Designing a minibinder against a pentapeptide repeat-containing protein from Dysgonomonas

Target, pentapeptide repeat-containing protein (possibly one domain of it): MVIENKIISVLDCSDLEKESLVIKNSFIGKVDLAFTGFKTSSLTITGCVIGELFLHTTWFFQGFILENCTIQKSLDYQMGGHNKKPVIIKNNVFGDFVNFDDCQFDELLIVENNIFCKATNLLIDFHTNESNTFAKTSRINNNIGELSYNKQHYNSIEGGDVKWE
Starting minibinder, 71 residues: MSKEEYEKRELRHLERFIEYRLEYKKKSKNPKEYDLIFVKKIYELFFGGGYDYSEEFIKKFFKLIFEALKK

A model of the two together, with the target as the first chain:
Amino acid sequence: MVIENKIISVLDCSDLEKESLVIKNSFIGKVDLAFTGFKTSSLTITGCVIGELFLHTTWFFQGFILENCTIQKSLDYQMGGHNKKPVIIKNNVFGDFVNFDDCQFDELLIVENNIFCKATNLLIDFHTNESNTFAKTSRINNNIGELSYNKQHYNSIEGGDVKWE
Amino acid sequence: MSKEEYEKRELRHLERFIEYRLEYKKKSKNPKEYDLIFVKKIYELFFGGGYDYSEEFIKKFFKLIFEALKK
């Protein structure tokens, strides 16, 4: 289904359970798909302004595309991945911290041409099994901002929040 | 990564999800109904993607779920 030129207050699991969605040139207040696996549906969001995304433990088995969007607040994508099709995050502006803690990308991940205004932990290496895994050679190119923000650095300075100090 | 390493990571994700369940259960308006939703979601997550888990993983998976439901 294609949704275009709309104002969507909340995109949730009920909107995606039955069929794949392509959302274009819209405003989305919040994407809340947390703690859910999508066996048969995929999601594409392109050309949108998004308030925030809560994708904690969201497993897009059939893929996920986020492109040409402005995310006003945060993307929480902890324990994400487990995808069987590509996850593509490109040409976006992220206004707040993008959290990829403990992700497992089982298929191609593309993260290209994004602006991370407040950083992300996508590429932090703990040298343990807690670091993100990338089963395919990922394409992580031409991003502006810090991609390897250390959670430990936070805790020793500010006690938990993303800071640029 | 090897199948053994993959399943080791999957068990750690399961353990984290169980910890998160306890936090959400404390905040739920309907704590007793939460366990049914939790079991359904976690089963659909791990077995919905079609990965062929070993017998050893499946035994540990259900053992951890059963232990979690006692709390």

Nobody has measured binding here; every structure, contact and effect described below is computed by a structure prediction model.

Step 1. The first mutations are leucine 45 to tyrosine and phenylalanine 46 to tyrosine, neighbors on binder helix 2. Predicted affinity is much lower, and the starting design remains the parent sequence. In the parent, Leu45 packs against target Thr36, Thr57 and Trp59, and Phe46 also rests on Trp59. The double mutant has no reliably placed interface, so its new contacts cannot be read. One plausible reason is that the larger, more polar tyrosine fits poorly where Leu45 was, but the two changes are not separated.

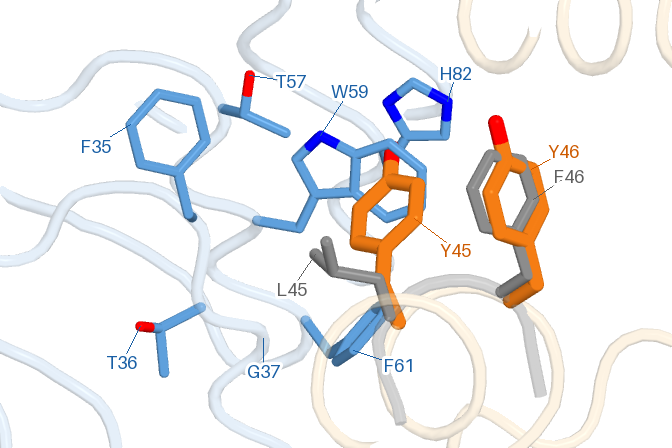
Close-up of leucine 45 to tyrosine and phenylalanine 46 to tyrosine, laid onto the earlier design's pose, with old side chains gray, new ones orange, and target residues Phe35, Thr36, Gly37, Thr57, Trp59, Phe61 and His82 blue. Only one of the repeated predictions is pictured each time, with dashes for its possible hydrogen bonds; the description keeps to bonds found in a majority of the models.

Step 2. Tyrosine 6 to glutamate and phenylalanine 17 to tyrosine, both on helix 1, are together strongly disfavored by the calculation; the parent sequence stands. Tyr6 hydrogen-bonds and packs against target Gln104 and Asp106, whereas Glu6 holds no steady contact, probably because its negative charge is repelled by Asp106. Tyr17 keeps the packing on target Phe35, and adds packing on Thr57 and a hydrogen bond to the Phe35 backbone. Elsewhere, the binder's Tyr51 gains a hydrogen bond to Asp106, while its Arg9 loses contacts with Gln104 and Thr133.

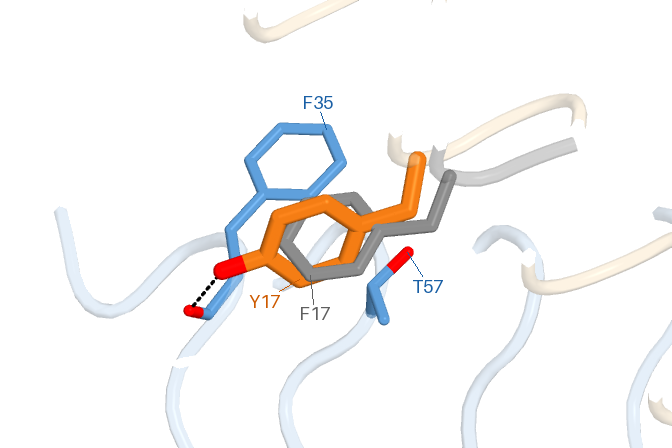
Close-up of phenylalanine 17 to tyrosine, with target residues Phe35 and Thr57.

Step 3. Arginine 9 to isoleucine, on helix 1, joins glycine 49 to glutamine, in a loop. The pair is far inferior by the score and is dropped. Arg9 forms a salt bridge with target Asp102, hydrogen-bonds Gln104 and the backbone of Cys103, Asn129 and Ser131, and packs on Thr133. Ile9 offers only packing, on Gln104 and Thr133. Gly49 loses its own backbone's hydrogen bond to target Lys84, and Gln49 packs on Phe61 instead. New contacts from the binder's His13 to His82 and Tyr20 to His56 do not compensate. The likeliest reason is that isoleucine has neither charge nor polar groups to offer Asp102 and its neighbors.

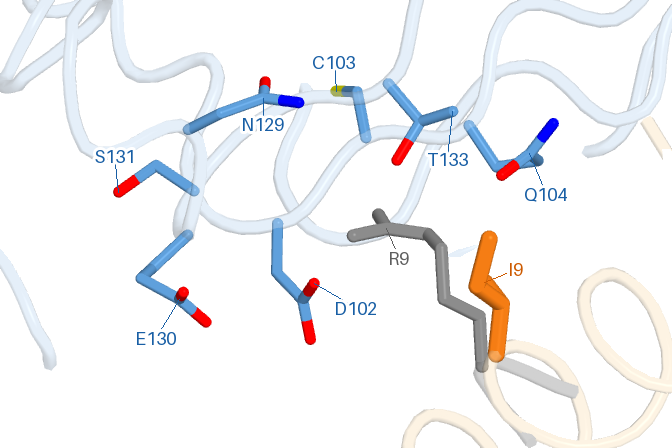
Close-up of arginine 9 to isoleucine, with target residues Asp102, Cys103, Gln104, Asn129, Glu130, Ser131 and Thr133.

Step 4. With arginine 12 to glutamine on helix 1 and glutamate 44 to aspartate on helix 2, the design is predicted to bind much worse, and the parent sequence is kept. Arg12 makes a salt bridge with target Asp102, hydrogen-bonds the Asn129 backbone and packs on Asn129 and Glu130. Glu44 has only a glancing contact with Phe61. No dependable pose emerges for the mutant, but glutamine's lack of charge would rule out the salt bridge, which may account for much of the loss.

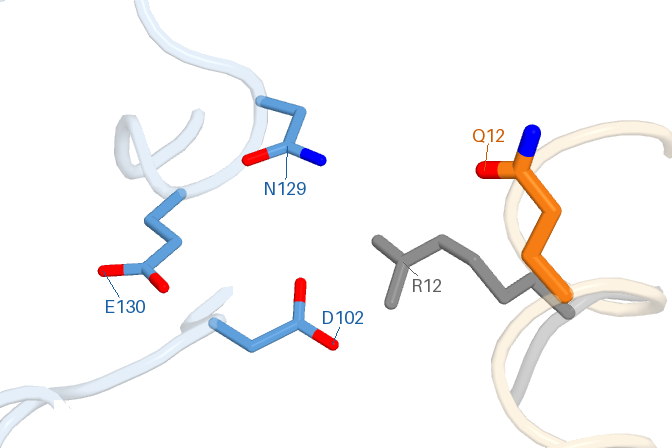
Close-up of arginine 12 to glutamine, with target residues Asp102, Asn129 and Glu130.

Step 5. Arginine 12 to tyrosine is paired with leucine 45 to valine. Predicted affinity is lower, clearly but less drastically than in the preceding steps, so neither mutation is retained. Tyr12 still hydrogen-bonds target Asp102 and packs on it and Glu130, but the salt bridge and the link to Asn129 are gone. Val45 keeps Thr36 and Trp59 and loses Thr57, as might be expected of a smaller side chain. The binder's Tyr20 gains His56 and Gln78, while its Tyr6 and His13 each lose a hydrogen bond, to Gln104 and Asp102 respectively.

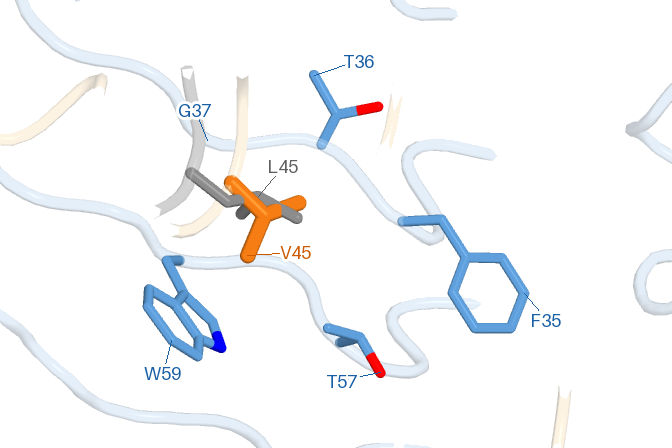
Close-up of leucine 45 to valine, with target residues Phe35, Thr36, Gly37, Thr57 and Trp59.

Step 6. Next come glutamate 10 to lysine on helix 1 and leucine 45 to isoleucine on helix 2. The calculation disfavors them heavily, and the parent sequence does not change. Glu10 hydrogen-bonds target His82 and Gln104; Leu45 packs on Thr36, Thr57 and Trp59. The mutant's interface is not predicted with confidence, so contacts cannot settle the matter. Reversing the charge at position 10 is the more drastic chemical change of the two, which makes it the likelier culprit, though not a proven one.

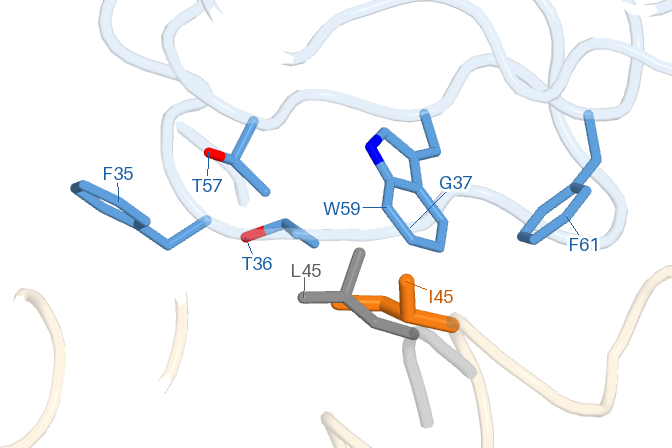
Close-up of leucine 45 to isoleucine, with target residues Phe35, Thr36, Gly37, Thr57, Trp59 and Phe61.

Step 7. Arginine 12 to tyrosine returns, now with tyrosine 24 to threonine, also on helix 1. This combination is much inferior by the score and goes no further. Tyr12 again hydrogen-bonds and packs on target Asp102 but cannot replace arginine's charge, a probable part of the cost. Tyr24 has no steady target contact in the parent, and Thr24 only brushes Trp164. The binder's His13 trades its Asp102 hydrogen bond for contacts with His82, and Tyr6 loses its hydrogen bond to Gln104. Why the drop exceeds that of step 5 is not evident from these contacts.

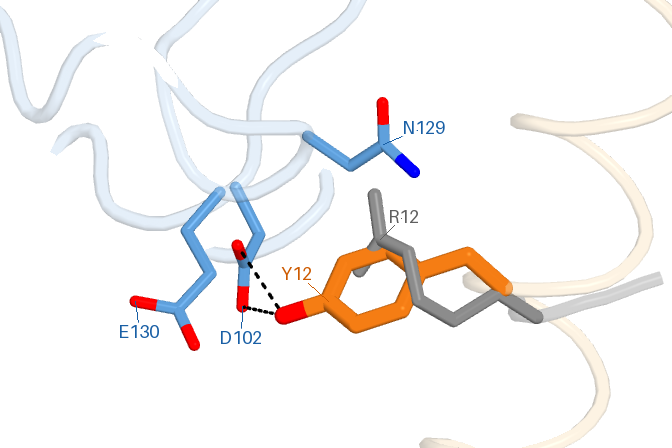
Close-up of arginine 12 to tyrosine, with target residues Asp102, Asn129 and Glu130.

Step 8. Glutamate 10 to isoleucine and tyrosine 20 to arginine, both on helix 1, leave the design with far lower predicted affinity; the parent sequence is unchanged. Glu10 hydrogen-bonds target His82 and Gln104, and Tyr20 lays its ring against Phe35. The mutant's pose is too uncertain to compare. Isoleucine's side chain cannot hydrogen-bond at all, and a charged arginine is presumably a poorer partner for Phe35 than an aromatic ring, but which change matters more is unknown.

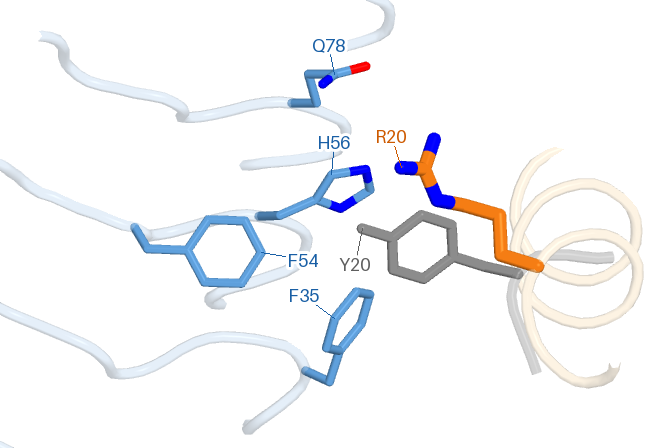
Close-up of tyrosine 20 to arginine, laid onto the earlier design's pose, with target residues Phe35, Phe54, His56 and Gln78.

Step 9. Arginine 16 to glutamine, on helix 1, and lysine 41 to leucine, on helix 2, are predicted to bind much worse, and both are set aside. Arg16 forms salt bridges with target Asp101 and Asp102 and packs on Met79, while Lys41 hydrogen-bonds Thr36. There is no trustworthy pose for the mutant. Still, neither replacement carries a charge, and leucine's side chain cannot hydrogen-bond, so a loss of polar contacts is a reasonable inference.

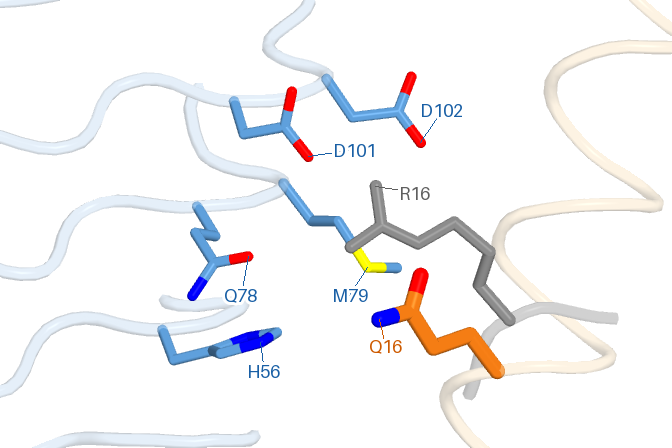
Close-up of arginine 16 to glutamine, with target residues His56, Gln78, Met79, Asp101 and Asp102.

Step 10. Histidine 13 to glutamine, on helix 1, and tyrosine 34 to tryptophan, on helix 2, are favored by the calculation, and the double mutant becomes the parent sequence. Gln13 keeps the packing on target Met79 and the hydrogen bond to the Asp102 backbone. It gives up packing on Gln104 and a hydrogen bond to the Asp102 side chain, and gains one to His82. Residue 34 has no steady target contact before or after. Glutamine's uncharged polar end may suit this mixed site, though the gain belongs to the pair. The binder's Tyr20 also now packs on His56.

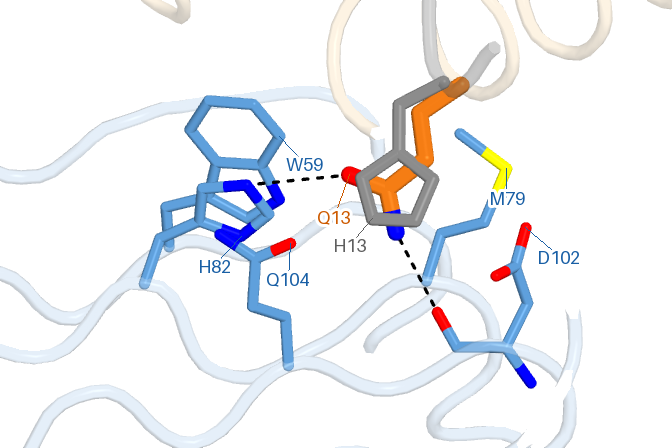
Close-up of histidine 13 to glutamine, with target residues Trp59, Met79, His82, Asp102 and Gln104.

Step 11. Methionine 1 to glutamate, in the N-terminal loop, and arginine 12 to asparagine produce a large fall in predicted affinity, so the step 10 design stays the parent sequence. Met1's packing on target Thr133 gives way to a faint touch on Ala135, and Asn12 makes no steady contact. The whole pose shifts: the binder's Arg9 exchanges its salt bridge with Asp102 for one with Asp106, Tyr6 lets go of Gln104, and Phe17 moves onto Thr57 and Trp59. Asparagine is probably too short, and lacks the charge, to do Arg12's work.

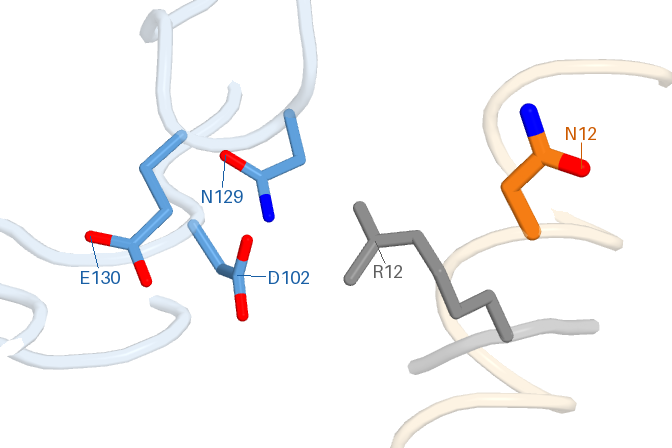
Close-up of arginine 12 to asparagine, with target residues Asp102, Asn129 and Glu130.

Step 12. Arginine 9 to lysine and leucine 45 to isoleucine are together predicted to bind worse, though not by the widest margin, and the parent sequence holds. Lys9 retains the salt bridge with target Asp102 and hydrogen bonds to the backbone of Asn129 and Ser131, but loses those to Gln104 and the Cys103 backbone. Ile45 picks up Phe35 and drops Thr57, which the binder's Phe17 now reaches. Lysine has the right charge but fewer groups for hydrogen bonding than arginine, a likely contributor to the decline.

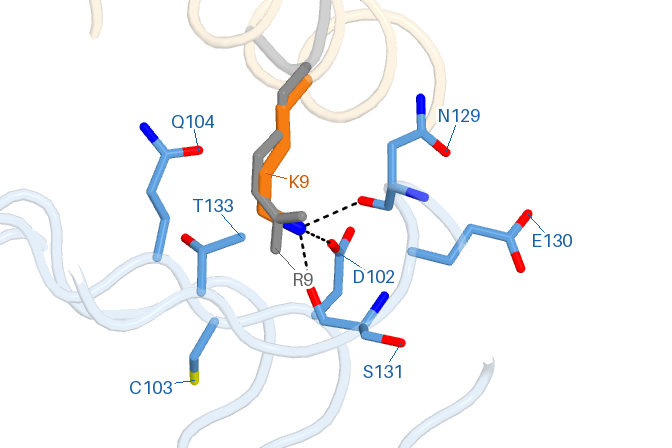
Close-up of arginine 9 to lysine, with target residues Asp102, Cys103, Gln104, Asn129, Glu130, Ser131 and Thr133.

Step 13. Phenylalanine 46 to tyrosine, on helix 2, and glycine 49 to serine, in the loop after it, are inferior by the score and are not carried forward. Tyr46 packs on target Trp59 just as Phe46 does. Ser49 packs on Phe61 and its backbone hydrogen-bonds Lys84, where Gly49 in this parent has only slight contact with either. The binder's Gln13 and Lys41 also gain contacts, with Asp102 and Phe35. Nothing in this list explains the lower score.

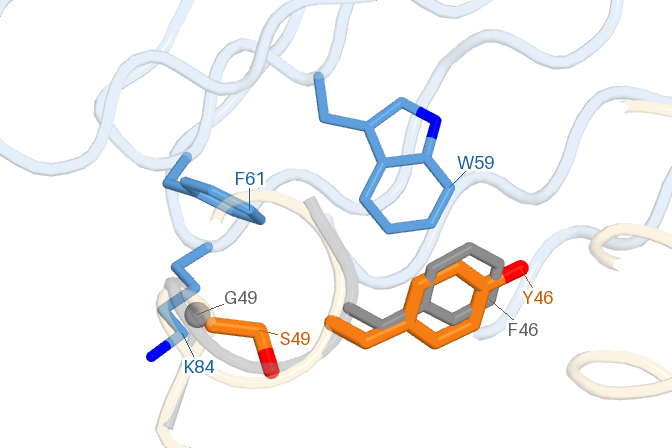
Close-up of glycine 49 to serine and phenylalanine 46 to tyrosine, with target residues Trp59, Phe61 and Lys84.

Step 14. Phenylalanine 17 to tyrosine, on helix 1, and tryptophan 34 to valine, on helix 2, give higher predicted affinity, and this design becomes the new parent sequence. Tyr17 keeps its ring on target Phe35 and extends the packing to Thr57, perhaps because its added hydroxyl suits a site of mixed character. Residue 34 again lacks steady contact in either form, and the binder's Arg9 loses its packing on Thr133. The same change at 17 sat in the failed pair of step 2, which hints that Glu6 was the problem there, although the parent sequences differ.

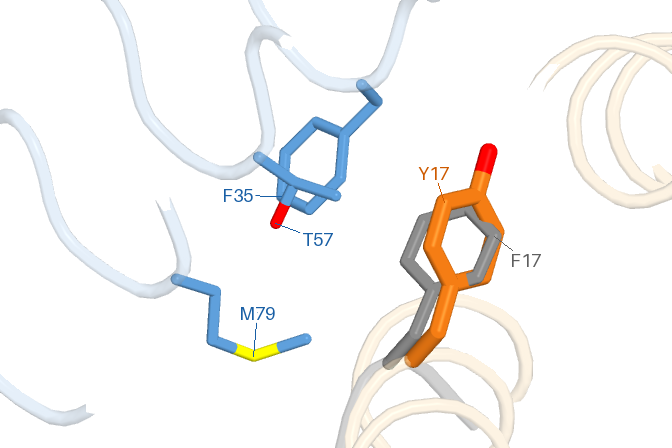
Close-up of phenylalanine 17 to tyrosine, with target residues Phe35, Thr57 and Met79.

Step 15. Arginine 9 to tyrosine and glycine 48 to aspartate, the latter at the end of helix 2, are severely disfavored by the calculation, leaving the parent sequence as it was. In this parent, Arg9 hydrogen-bonds target Gln104 and the backbone of Asn129 and Ser131, and packs on Asn129. Gly48 lies only loosely near Lys39 and Phe61. The mutant cannot be placed with confidence, but tyrosine has fewer polar groups than arginine and no positive charge, so it would probably struggle to replace that network.

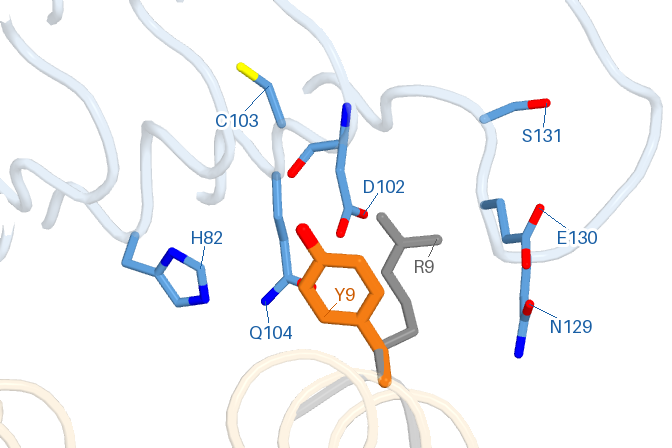
Close-up of arginine 9 to tyrosine, laid onto the earlier design's pose, with target residues His82, Asp102, Cys103, Gln104, Asn129, Glu130 and Ser131.

Step 16. Arginine 9 to tyrosine is tried with glycine 48 to phenylalanine. Predicted affinity again falls sharply, and the parent sequence is retained. The contacts at stake are those of step 15, and once more the mutant's interface is unresolved. Phenylalanine is far bulkier than glycine and might crowd the end of the helix, but the loss could equally come from Tyr9.

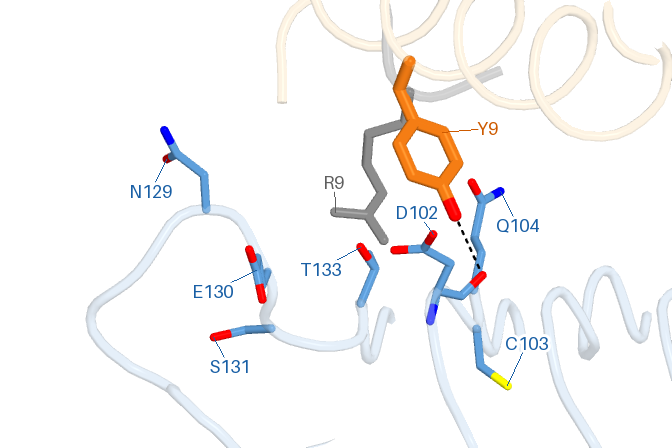
Close-up of arginine 9 to tyrosine, with target residues Asp102, Cys103, Gln104, Asn129, Glu130, Ser131 and Thr133.

Step 17. Here arginine 9 to tyrosine accompanies glycine 49 to aspartate. The design is much worse by the score and is discarded. Gly49 only grazes target Phe61 and Lys84; an acidic residue near Lys84 might look attractive on charge alone, yet no confident interface forms. The shared element of steps 15 to 17 is the loss of Arg9, which makes it the prime suspect, though Tyr9 is never tested by itself.

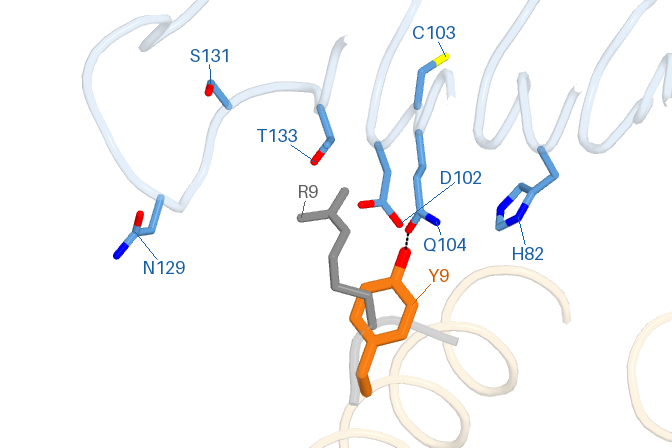
Close-up of arginine 9 to tyrosine, with target residues His82, Asp102, Cys103, Gln104, Asn129, Ser131 and Thr133.

Step 18. Glutamate 23 to arginine, on helix 1, and phenylalanine 46 to tyrosine, on helix 2, are predicted to bind better, and the pair enters the parent sequence. Residue 23 has no steady target contact before or after, and Tyr46 stays packed on target Trp59. The binder's Arg12 gains a hydrogen bond to and packing on Asn129, and Gln13 gains a hydrogen bond to Asp102; Glu10 loses Gln104 and Leu45 loses Gly37. The contacts at the mutated positions do not explain the gain. Because Tyr46 also appeared in the weaker pair of step 13, its effect seems to depend on its company.

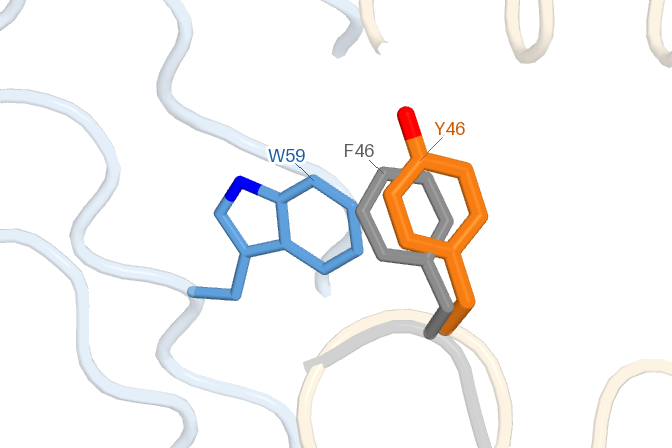
Close-up of phenylalanine 46 to tyrosine, with target residue Trp59.

The step 18 design is the best of the run, with predicted affinity far above the starting design's. It carries glutamine 13, tyrosine 17, arginine 23, valine 34 and tyrosine 46.

Final minibinder: MSKEEYEKRELRQLERYIEYRLRYKKKSKNPKEVDLIFVKKIYELYFGGGYDYSEEFIKKFFKLIFEALKK

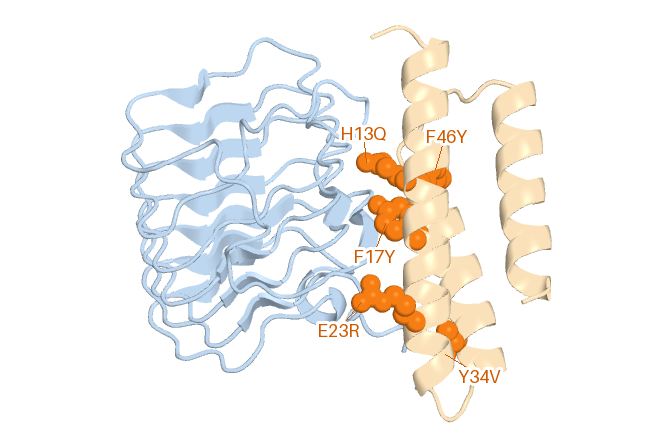
The whole final complex, target pale blue and binder pale orange, with the side chains that differ from the start as orange spheres.

What this target wants from a binder, as far as the predictions go, is positive charge on one side and a snug aromatic and aliphatic surface on the other. The charge belongs on helix 1, where Arg9, Arg12 and Arg16 face target Asp101 and Asp102. Every replacement tried at these positions scored lower: isoleucine, lysine and tyrosine at 9, glutamine, tyrosine and asparagine at 12, and glutamine at 16. Lysine at 9 cost less than isoleucine or tyrosine, consistent with a role for charge, but each change had a partner, so the lesson is strong rather than proven.

Around the arginines, the predictions favor polar side chains that can hydrogen-bond: Tyr6 toward Gln104 and Asp106, Glu10 toward His82, and Gln13 toward His82 and Asp102. Acid at 6, and lysine or isoleucine at 10, are best avoided.

The other side wants rings and a well-fitted leucine. Tyr17 and Tyr20 cover target Phe35 and Met79, Tyr46 covers Trp59, and Leu45 fits against Thr36, Thr57 and Trp59. Tyrosine, valine and isoleucine at 45 all appeared in losing pairs. Lys41 adds a hydrogen bond to Thr36. In the final model, Tyr24, Val34, Ile37 and Phe38 also gather around Trp164.

Glycines 48 and 49 are safest left alone, since every pair that changed one scored lower, though partners share the blame. The gains at 23 and 34 came without steady target contacts when they were introduced, a reminder that the contacts do not account for everything the score rewards.